The starting design was a nanobody of 114 residues, modelled against the winged helix-turn-helix domain-containing protein from Nocardioides. Domains of this fold commonly bind DNA. Residue numbers run sequentially along each chain, so the nanobody's do not follow an antibody numbering scheme.

Target sequence: MWEVQDVRLDPSTRRVWRGADEVVLSRKEFDLVHALISRAGEIVTRDELMRDVWHTSFWSSSKTIDVHLGWVRRKLGDDTRRPTLITTIRGRGLRFEVSAPVHGRASV

Starting binder sequence: DVQLQESGGGLVQAGGSLRLSCAASGSLSSDATLGWWRQAPGKEREFVARITFTGISKLADSVKGRFTISIDSAENTLALQMNRLKPEDTAVYYCFALGPGLYWGQGTQVTVSS

This is the structural model for those sequences.
């Protein structure tokens, strides 16, 4: 089980919570959150995510990641403009944030 | 629960070295990850390095070749050897443990003077 901010994720039951509320994720949405929360605060590259979540070494496109990230953000209640849970680091990858940024000076 | 205590920070001249230590107490899973964050004034917290009890490690690009992370599983201590320090490495360094929860200590100040 992983717990970062108010997100809890249990890989043995494949269950996820945001605060007190259980969130229902698809199989790939869960695997995406799991790969990120287990490396919280680290930038996980898109190549690493394709390998670890979609189990491919030879995919040339990561649009699947972006689609699933959009769904994950909505289901977890993360703001797509100023995310506090999962941040896109342009040219590098994705990061599950270890703490929410201070409002008015977001530096994600 | 897990308690973490950093030590080894201080003032050092550019080009010098420091070794940070982190004593961990409490229950960690065998698949836990230990590591270091740093935060400079006015900047966001930055990943520095992580290591598993099996020795699998990763360092941030900004410190590769200068920093080495290691763990003594018999003593539950984590170390960060910092060589060829630069003024840009000035920050509060936090030890962290992830698995299942995320824990970090109070931090230790590293100041690199030019």
């Amino acid at each position: 089980m992983w717990e970062v901010q108010d997100v809890r994720l249990d890989p043995s039951t494949r269950r996820v919570w945001r605060g007190a509320d259980e969130v229902v994720l698809s199989r790939k949405e869960f695997d995406l959150v799991h790969a990120l929360i287990s490396r919280a605060g680290e930038i996980v590259t898109r190549d690493e995510l394709m390998r670890d979540v979609w189990h491919t070494s030879f995919w040339s496109s990561s649009k699947t990641i972006d689609v699933h990230l959009g769904w994950v953000r909505r289901k977890l209640g993360d703001d797509t403009r100023r995310p506090t849970l999962i941040t896109t680091i342009r040219g590098r990858g994705l990061r599950f944030e270890v703490s929410a940024p201070v409002h008015g000076r977001a530096s994600v | 629960d897990v308690q973490l205590q950093e030590s080894g920070g201080g003032l050092v001249q550019a080009g010098g070295s420091l070794r940070l230590s982190c004593a961990a107490s409490g229950s960690l899973s065998s698949d836990a990850t230990l590591g270091w964050w740093r935060q400079a004034p006015g900047k966001e917290r930055e990943f520095v390095a992580r290591i598993t009890f099996t020795g699998i490690s990763k360092l941030a690009d900004s410190v590769k070749g200068r920093f080495t992370i290691s763990i003594d599983s018999a003593e539950n201590t984590l170390a960060l050897q910092m060589n060829r320090l630069k003024p840009e490495d000035t920050a509060v360094y936090y030890c962290f443990a992830l698995g299942p929860g995320l824990y970090w200590g109070q931090g230790t100040q590293v100041t690199v003077s030019s």

The structures and the changes in binding described here are all computed predictions; none was measured in an experiment.

In the starting model, the binder sat against one edge of the target, reaching the target's N-terminal residues Met1 to Val4, the loop Ala40 to Glu42, the nearby helix residues Ser38, Arg39 and Glu48, and Val98 near the C-terminus. Two parts of the nanobody did most of the work. In CDR3, Leu98 rested on the target's Trp2 and Ser38, Pro100 touched Met1, and the backbones of Pro100 and Leu102 each hydrogen-bonded to the backbone of Glu3. Leu102 also covered Val4 and Val98. In CDR2, Arg50 formed a salt bridge with Glu42 despite lying close to the like-charged Arg39, while Lys58 bridged both Glu42 and Glu48. The framework contributed as well: Trp37 lay over Ala40, Gly41 and Val98, Phe47 lay against Glu42, and Glu44 paired with the target's Arg95.

## Mutant 1: serine in place of Leu102

In the variant with serine in place of Leu102, the binder's predicted hold on the target was weaker. Leu102, near the end of CDR3, had combined a backbone hydrogen bond to Glu3 with nonpolar contact to the target's Val4 and Val98. The model gave no reliable placement for the serine, so its new contacts could not be read. A likely reason for the loss is that serine, small and polar, offers little to two valines. The edit was dropped, and the starting design remained the running best.

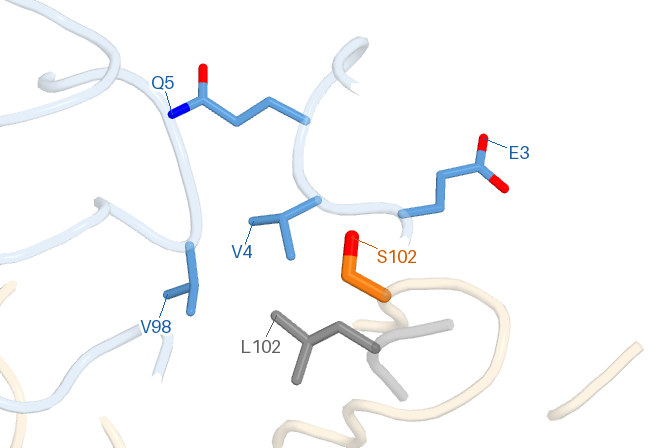
Serine (orange) in place of Leu102 (gray), with the target's Glu3, Val4, Gln5 and Val98 in blue. In every panel, a dashed line is a polar contact in that particular model; only those that persist from model to model count as bonds in the text.

## Mutant 2: methionine in place of Pro100

With methionine in place of Pro100, the bond with the target was predicted to be about as strong as in the running best. Pro100 had touched the target's Met1 and hydrogen-bonded to Glu3 through its backbone. Methionine kept the contact with Met1 but not that hydrogen bond. The binder shifted, and the backbones of its neighbours Gly99 and Gly101 bonded to Glu3 instead, while Trp37 lost Ala40 and Leu98 lost Ser38. These gains and losses may simply have offset one another. The edit was not carried forward.

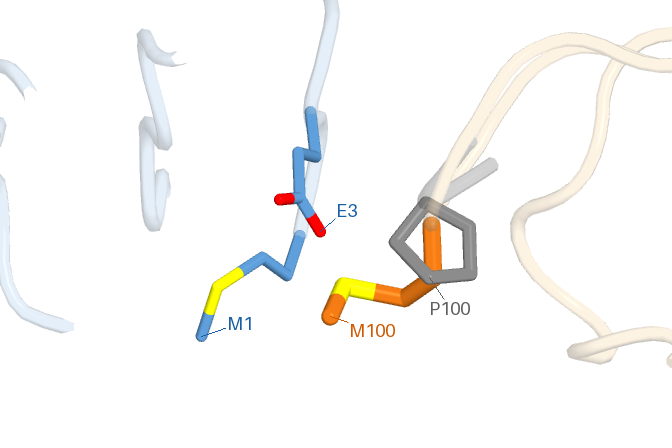
Methionine in place of Pro100, with the old binder laid onto the new pose and the target's Met1 and Glu3 shown.

## Mutant 3: valine in place of Asp31, lysine in place of Ala32 and lysine in place of Pro100

Our read on this trio of edits, valine at 31 with lysines at 32 and 100, was probably a gain in affinity, and by prediction a large one. Neither Asp31 nor its valine replacement had a steady contact with the target. Ala32, in CDR1, had none either, but Lys32 reached the target's Met1 and Trp2. Lys100 kept the contact with Met1 that Pro100 had made, and the hydrogen bonds to Glu3 again passed to the backbones of Gly99 and Gly101. In exchange, Trp37 lost Ala40, Lys58 lost its packing against Glu42, and Leu98 lost Ser38.

The same exchange of hydrogen bonds had accompanied methionine at 100 without a predicted benefit, so it probably does not account for the gain by itself. Because the three edits arrived together, the credit cannot be divided among them. All three were kept, giving a new running best.

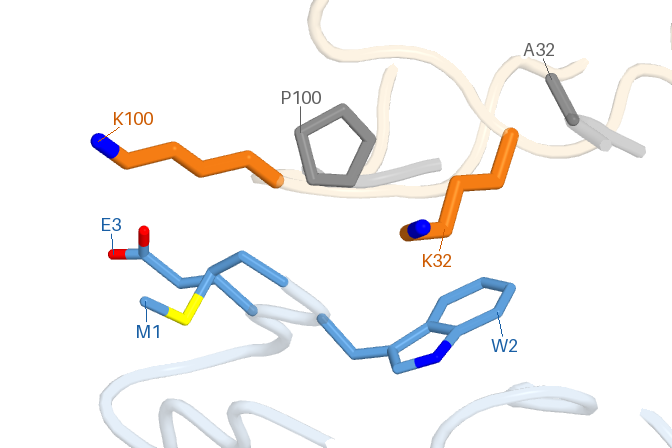
Lysine in place of Pro100 and lysine in place of Ala32, beside the target's Met1, Trp2 and Glu3.

## Mutant 4: arginine in place of Lys100

Provided arginine stood in place of Lys100, the binder's hold on the target was predicted to stay about the same. Lys100 had rested on the target's Met1. Arginine kept that contact, added packing and a salt bridge with Glu3, and also came close to the target's Arg8. Repulsion between the two arginines may have cancelled what the new salt bridge offered. Lysine stayed in the running best.

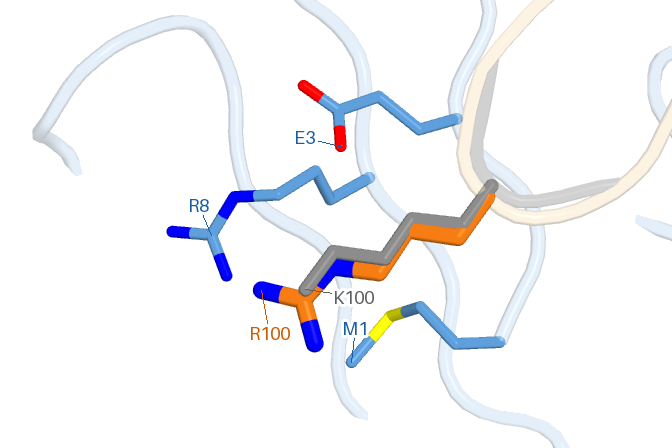
Arginine in place of Lys100, near the target's Met1, Glu3 and Arg8.

## Mutant 5: alanine in place of Gly99

The edit placing alanine at Gly99 was predicted to be strongly unfavorable for binding. Gly99 had met the target through its backbone, with a hydrogen bond to that of Glu3. The change adds only a methyl group, yet the model could no longer place the residue with confidence. One inference is that the space here is too tight for any side chain. Glycine was retained.

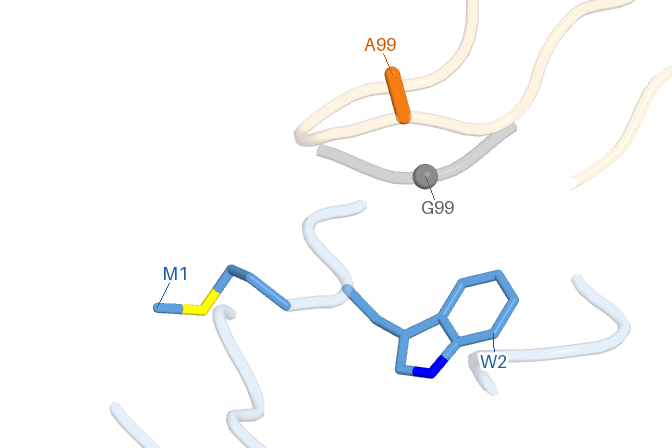
Alanine in place of Gly99, with the variant laid onto the earlier design's pose near the target's Met1 and Trp2.

## Mutant 6: isoleucine in place of Leu98

Carrying isoleucine in place of Leu98, the complex was predicted to be far less stable than the running best. Leu98 had packed against the target's Trp2. Isoleucine is equally nonpolar and of the same size, but it branches closer to the backbone, and the model offered no dependable position for it. The shape of the side chain, and not only its greasiness, therefore seems to matter. The edit was discarded.

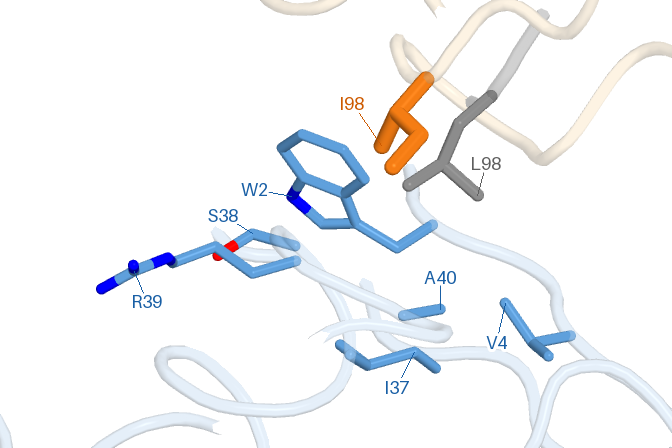
Isoleucine in place of Leu98, with the target's Trp2, Val4, Ile37, Ser38, Arg39 and Ala40.

## Mutant 7: aspartate in place of Thr52

In the variant with aspartate in place of Thr52, the binder's predicted hold on the target was stronger. Position 52 lies in CDR2, and neither the threonine nor the aspartate had a steady contact with the target. No other contact changed in a way that would explain the gain, so its cause remains open. The edit was accepted, and the running best now carried Asp52.

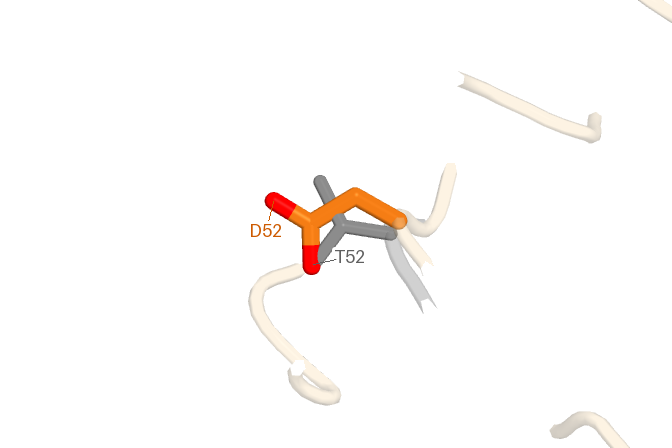
Aspartate in place of Thr52, where no target residue lies close enough to be drawn.

## Mutant 8: tyrosine in place of Gly99

With tyrosine in place of Gly99, the predicted bond with the target was much weaker than in the running best. The glycine's backbone hydrogen bond to Glu3 was again the contact at stake, and again the model reached no trustworthy placement for the new residue. Tyrosine is far bulkier than alanine, so the result is consistent with a lack of room at this point in CDR3. Gly99 was left in place.

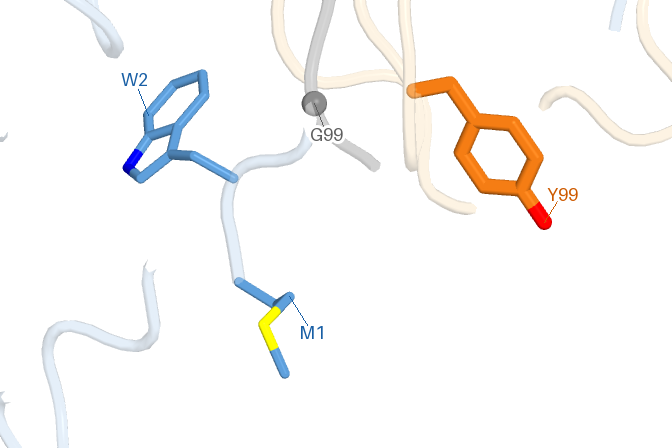
Tyrosine in place of Gly99, beside the target's Met1 and Trp2.

## Mutant 9: threonine in place of Lys58

Our read on threonine in place of Lys58 was probably a loss in predicted affinity. Lys58, in CDR2, had formed salt bridges with the target's Glu42 and Glu48. Threonine had no steady contact with the target, and Leu98, away in CDR3, also lost its packing on Ala40. The simplest inference is that an uncharged side chain cannot replace the attraction between lysine and two glutamates. Lys58 was kept.

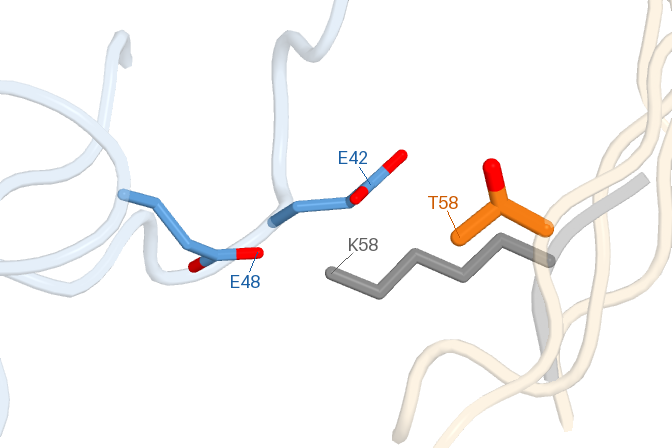
Threonine in place of Lys58, facing the target's Glu42 and Glu48.

## Mutant 10: serine in place of Leu102, on the current background

Provided serine stood in place of Leu102, the binder's hold on this target was now predicted to tighten. The same edit had been predicted to weaken the starting design. By this stage, however, Leu102 no longer had its backbone bond to Glu3 or its contact with Val4, and packed only on Val98.

Serine made only marginal contact with Glu3 and Val98. Elsewhere, Phe96 came to pack on Val98, while Trp37 and Arg50 packed on Glu42. Trp37 gave up Val98, and Lys58 lost its salt bridge with Glu42 while keeping the one with Glu48. A plausible reason for the reversal is that the leucine had less to lose here, with Phe96 supplying nonpolar cover for Val98. Ser102 entered the running best.

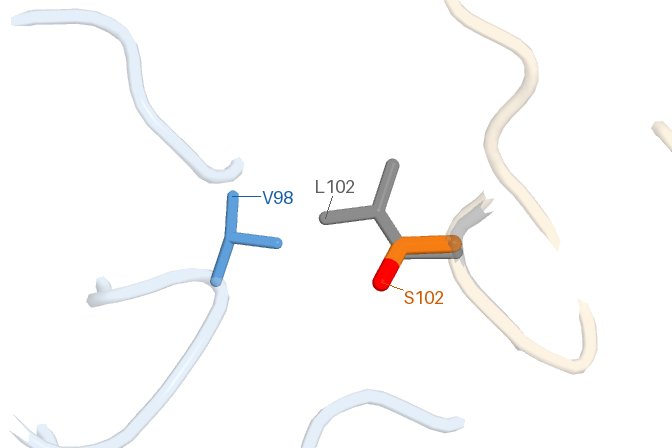
Serine in place of Leu102 on the later background, near the target's Val98.

## Mutant 11: tyrosine in place of Gly99, on the current background

The edit placing tyrosine at Gly99, repeated on the new running best, was again predicted to be strongly unfavorable for binding. This time the new residue could be placed. Its side chain hydrogen-bonded to the backbone of Met1 and packed on Met1 and Trp2, and its own backbone still bonded to that of Glu3. The binder shifted, however, and Lys100 lost its contact with Met1. The added contacts evidently did not make up for the change, perhaps because so large a side chain forces its surroundings to move. Glycine stayed.

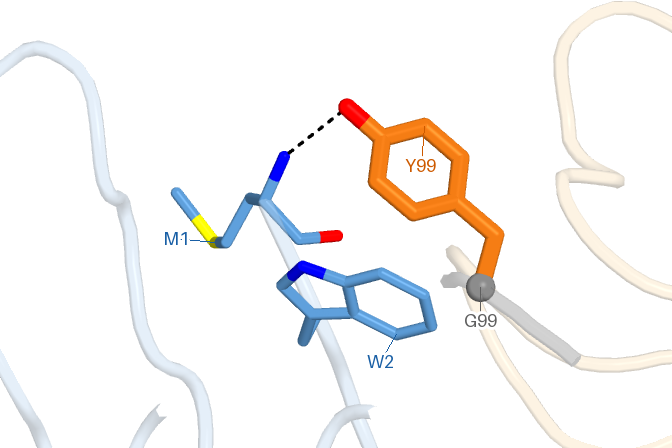
Tyrosine in place of Gly99 on the later background, with the target's Met1 and Trp2.

## Mutant 12: glutamine in place of Lys58, aspartate in place of Leu98 and valine in place of Gly101

Carrying glutamine at 58, aspartate at 98 and valine at 101, the complex was predicted to be far less stable than the running best. Before the edits, Lys58 held a salt bridge with Glu48, Leu98 packed on Trp2 and Ala40, and the backbone of Gly101 hydrogen-bonded to that of Glu3. None of the three replacements could be placed reliably. The set removed a positive charge and a nonpolar side chain together, either of which might be costly, but this mutant alone cannot apportion the loss. None of the edits was kept.

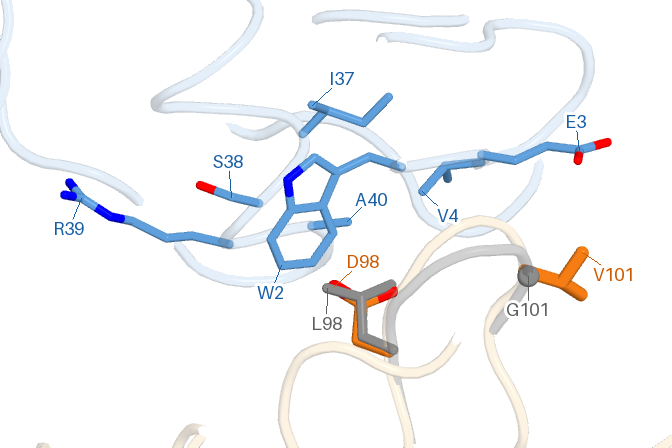
Aspartate in place of Leu98 and valine in place of Gly101, laid onto the earlier design's pose, with the target's Trp2, Glu3, Val4, Ile37, Ser38, Arg39 and Ala40.

## Mutant 13: lysine in place of Thr33, isoleucine in place of Leu98 and asparagine in place of Gly101

In the variant with lysine at 33, isoleucine at 98 and asparagine at 101, the binder's predicted hold on the target was much weaker. Thr33, in CDR1, had made only slight contact with Trp2, whereas Leu98 packed on Trp2 and Ala40 and Gly101 bonded to Glu3 through its backbone. The model left all three new residues without a clear position. Isoleucine at 98 had been predicted to cause a large loss by itself on an earlier background, so it may have been enough here too. The effects of Lys33 and Asn101 remain unknown. The running best did not change.

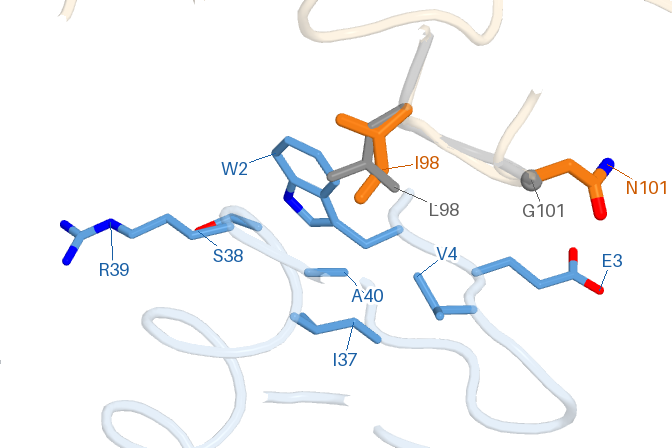
Isoleucine in place of Leu98 and asparagine in place of Gly101, laid onto the earlier design's pose, with the target's Trp2, Glu3, Val4, Ile37, Ser38, Arg39 and Ala40.

## Mutant 14: tyrosine in place of Phe96, glycine in place of Leu98 and serine in place of Gly99

With tyrosine at 96, glycine at 98 and serine at 99, the bond with the target was predicted to be much weaker than in the running best. Phe96 had packed on Val98, Leu98 on Trp2 and Ala40, and Gly99 had supplied a backbone hydrogen bond to Glu3. No replacement settled into a dependable pose. Glycine at 98 removes the nonpolar side chain altogether, and serine puts a side chain where alanine and tyrosine had already fared badly, so either could have contributed. The part played by Tyr96 cannot be judged. All three edits were rejected.

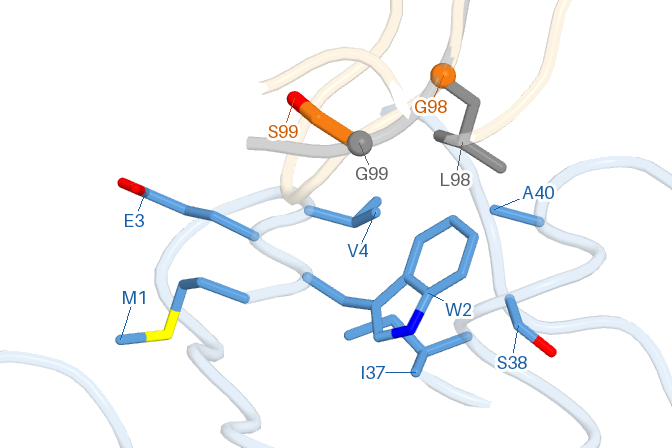
Glycine in place of Leu98 and serine in place of Gly99, laid onto the earlier design's pose, with the target's Met1, Trp2, Glu3, Val4, Ile37, Ser38 and Ala40.

## Mutant 15: alanine in place of Lys32, arginine in place of Lys58 and threonine in place of Ser102

Our read on alanine at 32, arginine at 58 and threonine at 102 was probably a loss in predicted affinity. Alanine kept contact with Trp2 but gave up Met1, which Lys32 had also covered. Arg58 preserved the salt bridge with Glu48, as expected for another positively charged residue. Thr102 packed on Val4 and Val98, where Ser102 had made little contact, and the binder's Arg45 gained packing on Val108. The shorter side chain at 32 is one possible cause, but the three edits were not separated. The running best kept Lys32, Lys58 and Ser102.

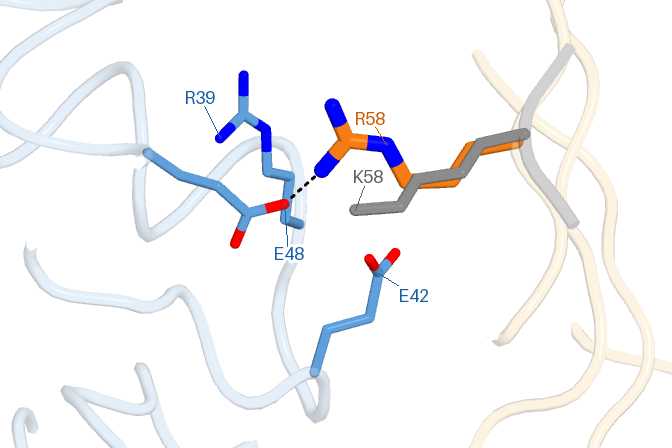
Arginine in place of Lys58, near the target's Arg39, Glu42 and Glu48.

## Mutant 16: aspartate in place of Leu98

Provided aspartate stood in place of Leu98, the binder's hold on the target was predicted to loosen severely. Leu98 had packed on Trp2 and Ala40, and the aspartate had no reliable placement. A charged side chain is a poor substitute for a nonpolar one against these two residues. The result also shows that this edit alone was enough for a large predicted loss, although it leaves the shares of Gln58 and Val101 in the earlier triple mutant unsettled. Leu98 was retained.

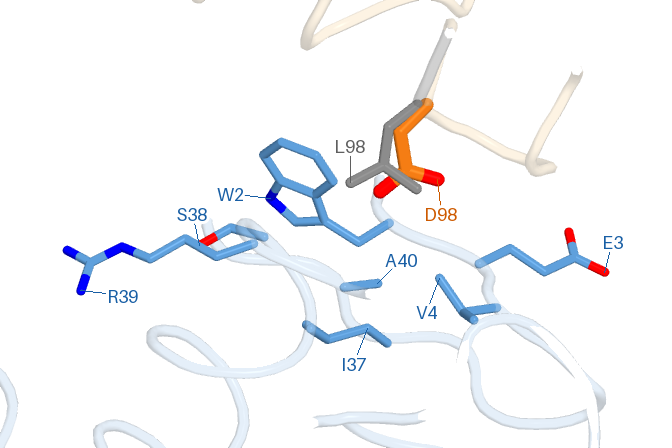
Aspartate in place of Leu98, laid onto the earlier design's pose, with the target's Trp2, Glu3, Val4, Ile37, Ser38, Arg39 and Ala40.

## The final design

The overall best was the running best established by serine at 102 on the later background. It differed from the starting design by Val31, Lys32, Asp52, Lys100 and Ser102, and was predicted to bind far better than that design, with a confidently modelled interface.

Final binder sequence: DVQLQESGGGLVQAGGSLRLSCAASGSLSSVKTLGWWRQAPGKEREFVARIDFTGISKLADSVKGRFTISIDSAENTLALQMNRLKPEDTAVYYCFALGKGSYWGQGTQVTVSS

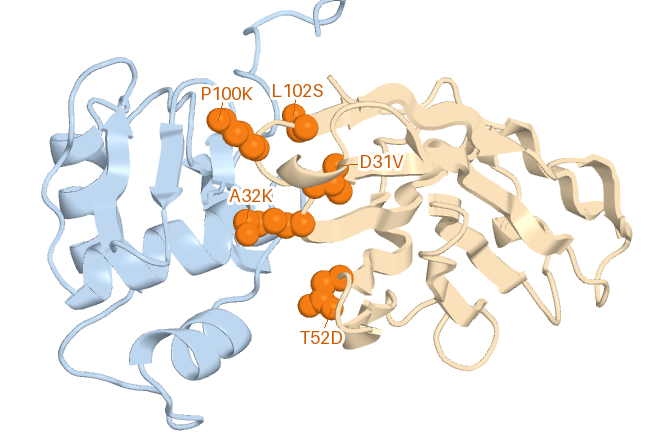
The whole final complex, with the target in pale blue, the binder in pale orange and the side chains that differ from the start as orange spheres.

## What this target wants from a binder

The predictions favored a CDR3 that lies close along the target's N-terminal strand. At position 98 they favored leucine, packed on Trp2 and Ala40: isoleucine and aspartate each brought a large predicted loss alone, and glycine failed as part of a group. At position 99 they favored glycine, whose backbone bonds to Glu3. Alanine and tyrosine both fared much worse there, so side chains are best avoided. Gly101 makes a similar backbone bond, but it was changed only in company, and its own importance is less certain.

Around the acidic residues Glu42 and Glu48, the predictions favored positive charge. Threonine in place of Lys58 was predicted to weaken binding, while arginine preserved the salt bridge with Glu48 within a losing group. Arg50, which pairs with Glu42, was never varied. Near Met1 and Trp2, lysines at 32 and 100 belonged to a strongly favored set, though their separate shares are unknown, and arginine served about as well as lysine at 100.

Two positions call for caution. Serine at 102 was unfavorable on the starting design but favorable later, so that site is best judged in its context. Aspartate at 52 was favored without any contact to explain it, and offers no general rule.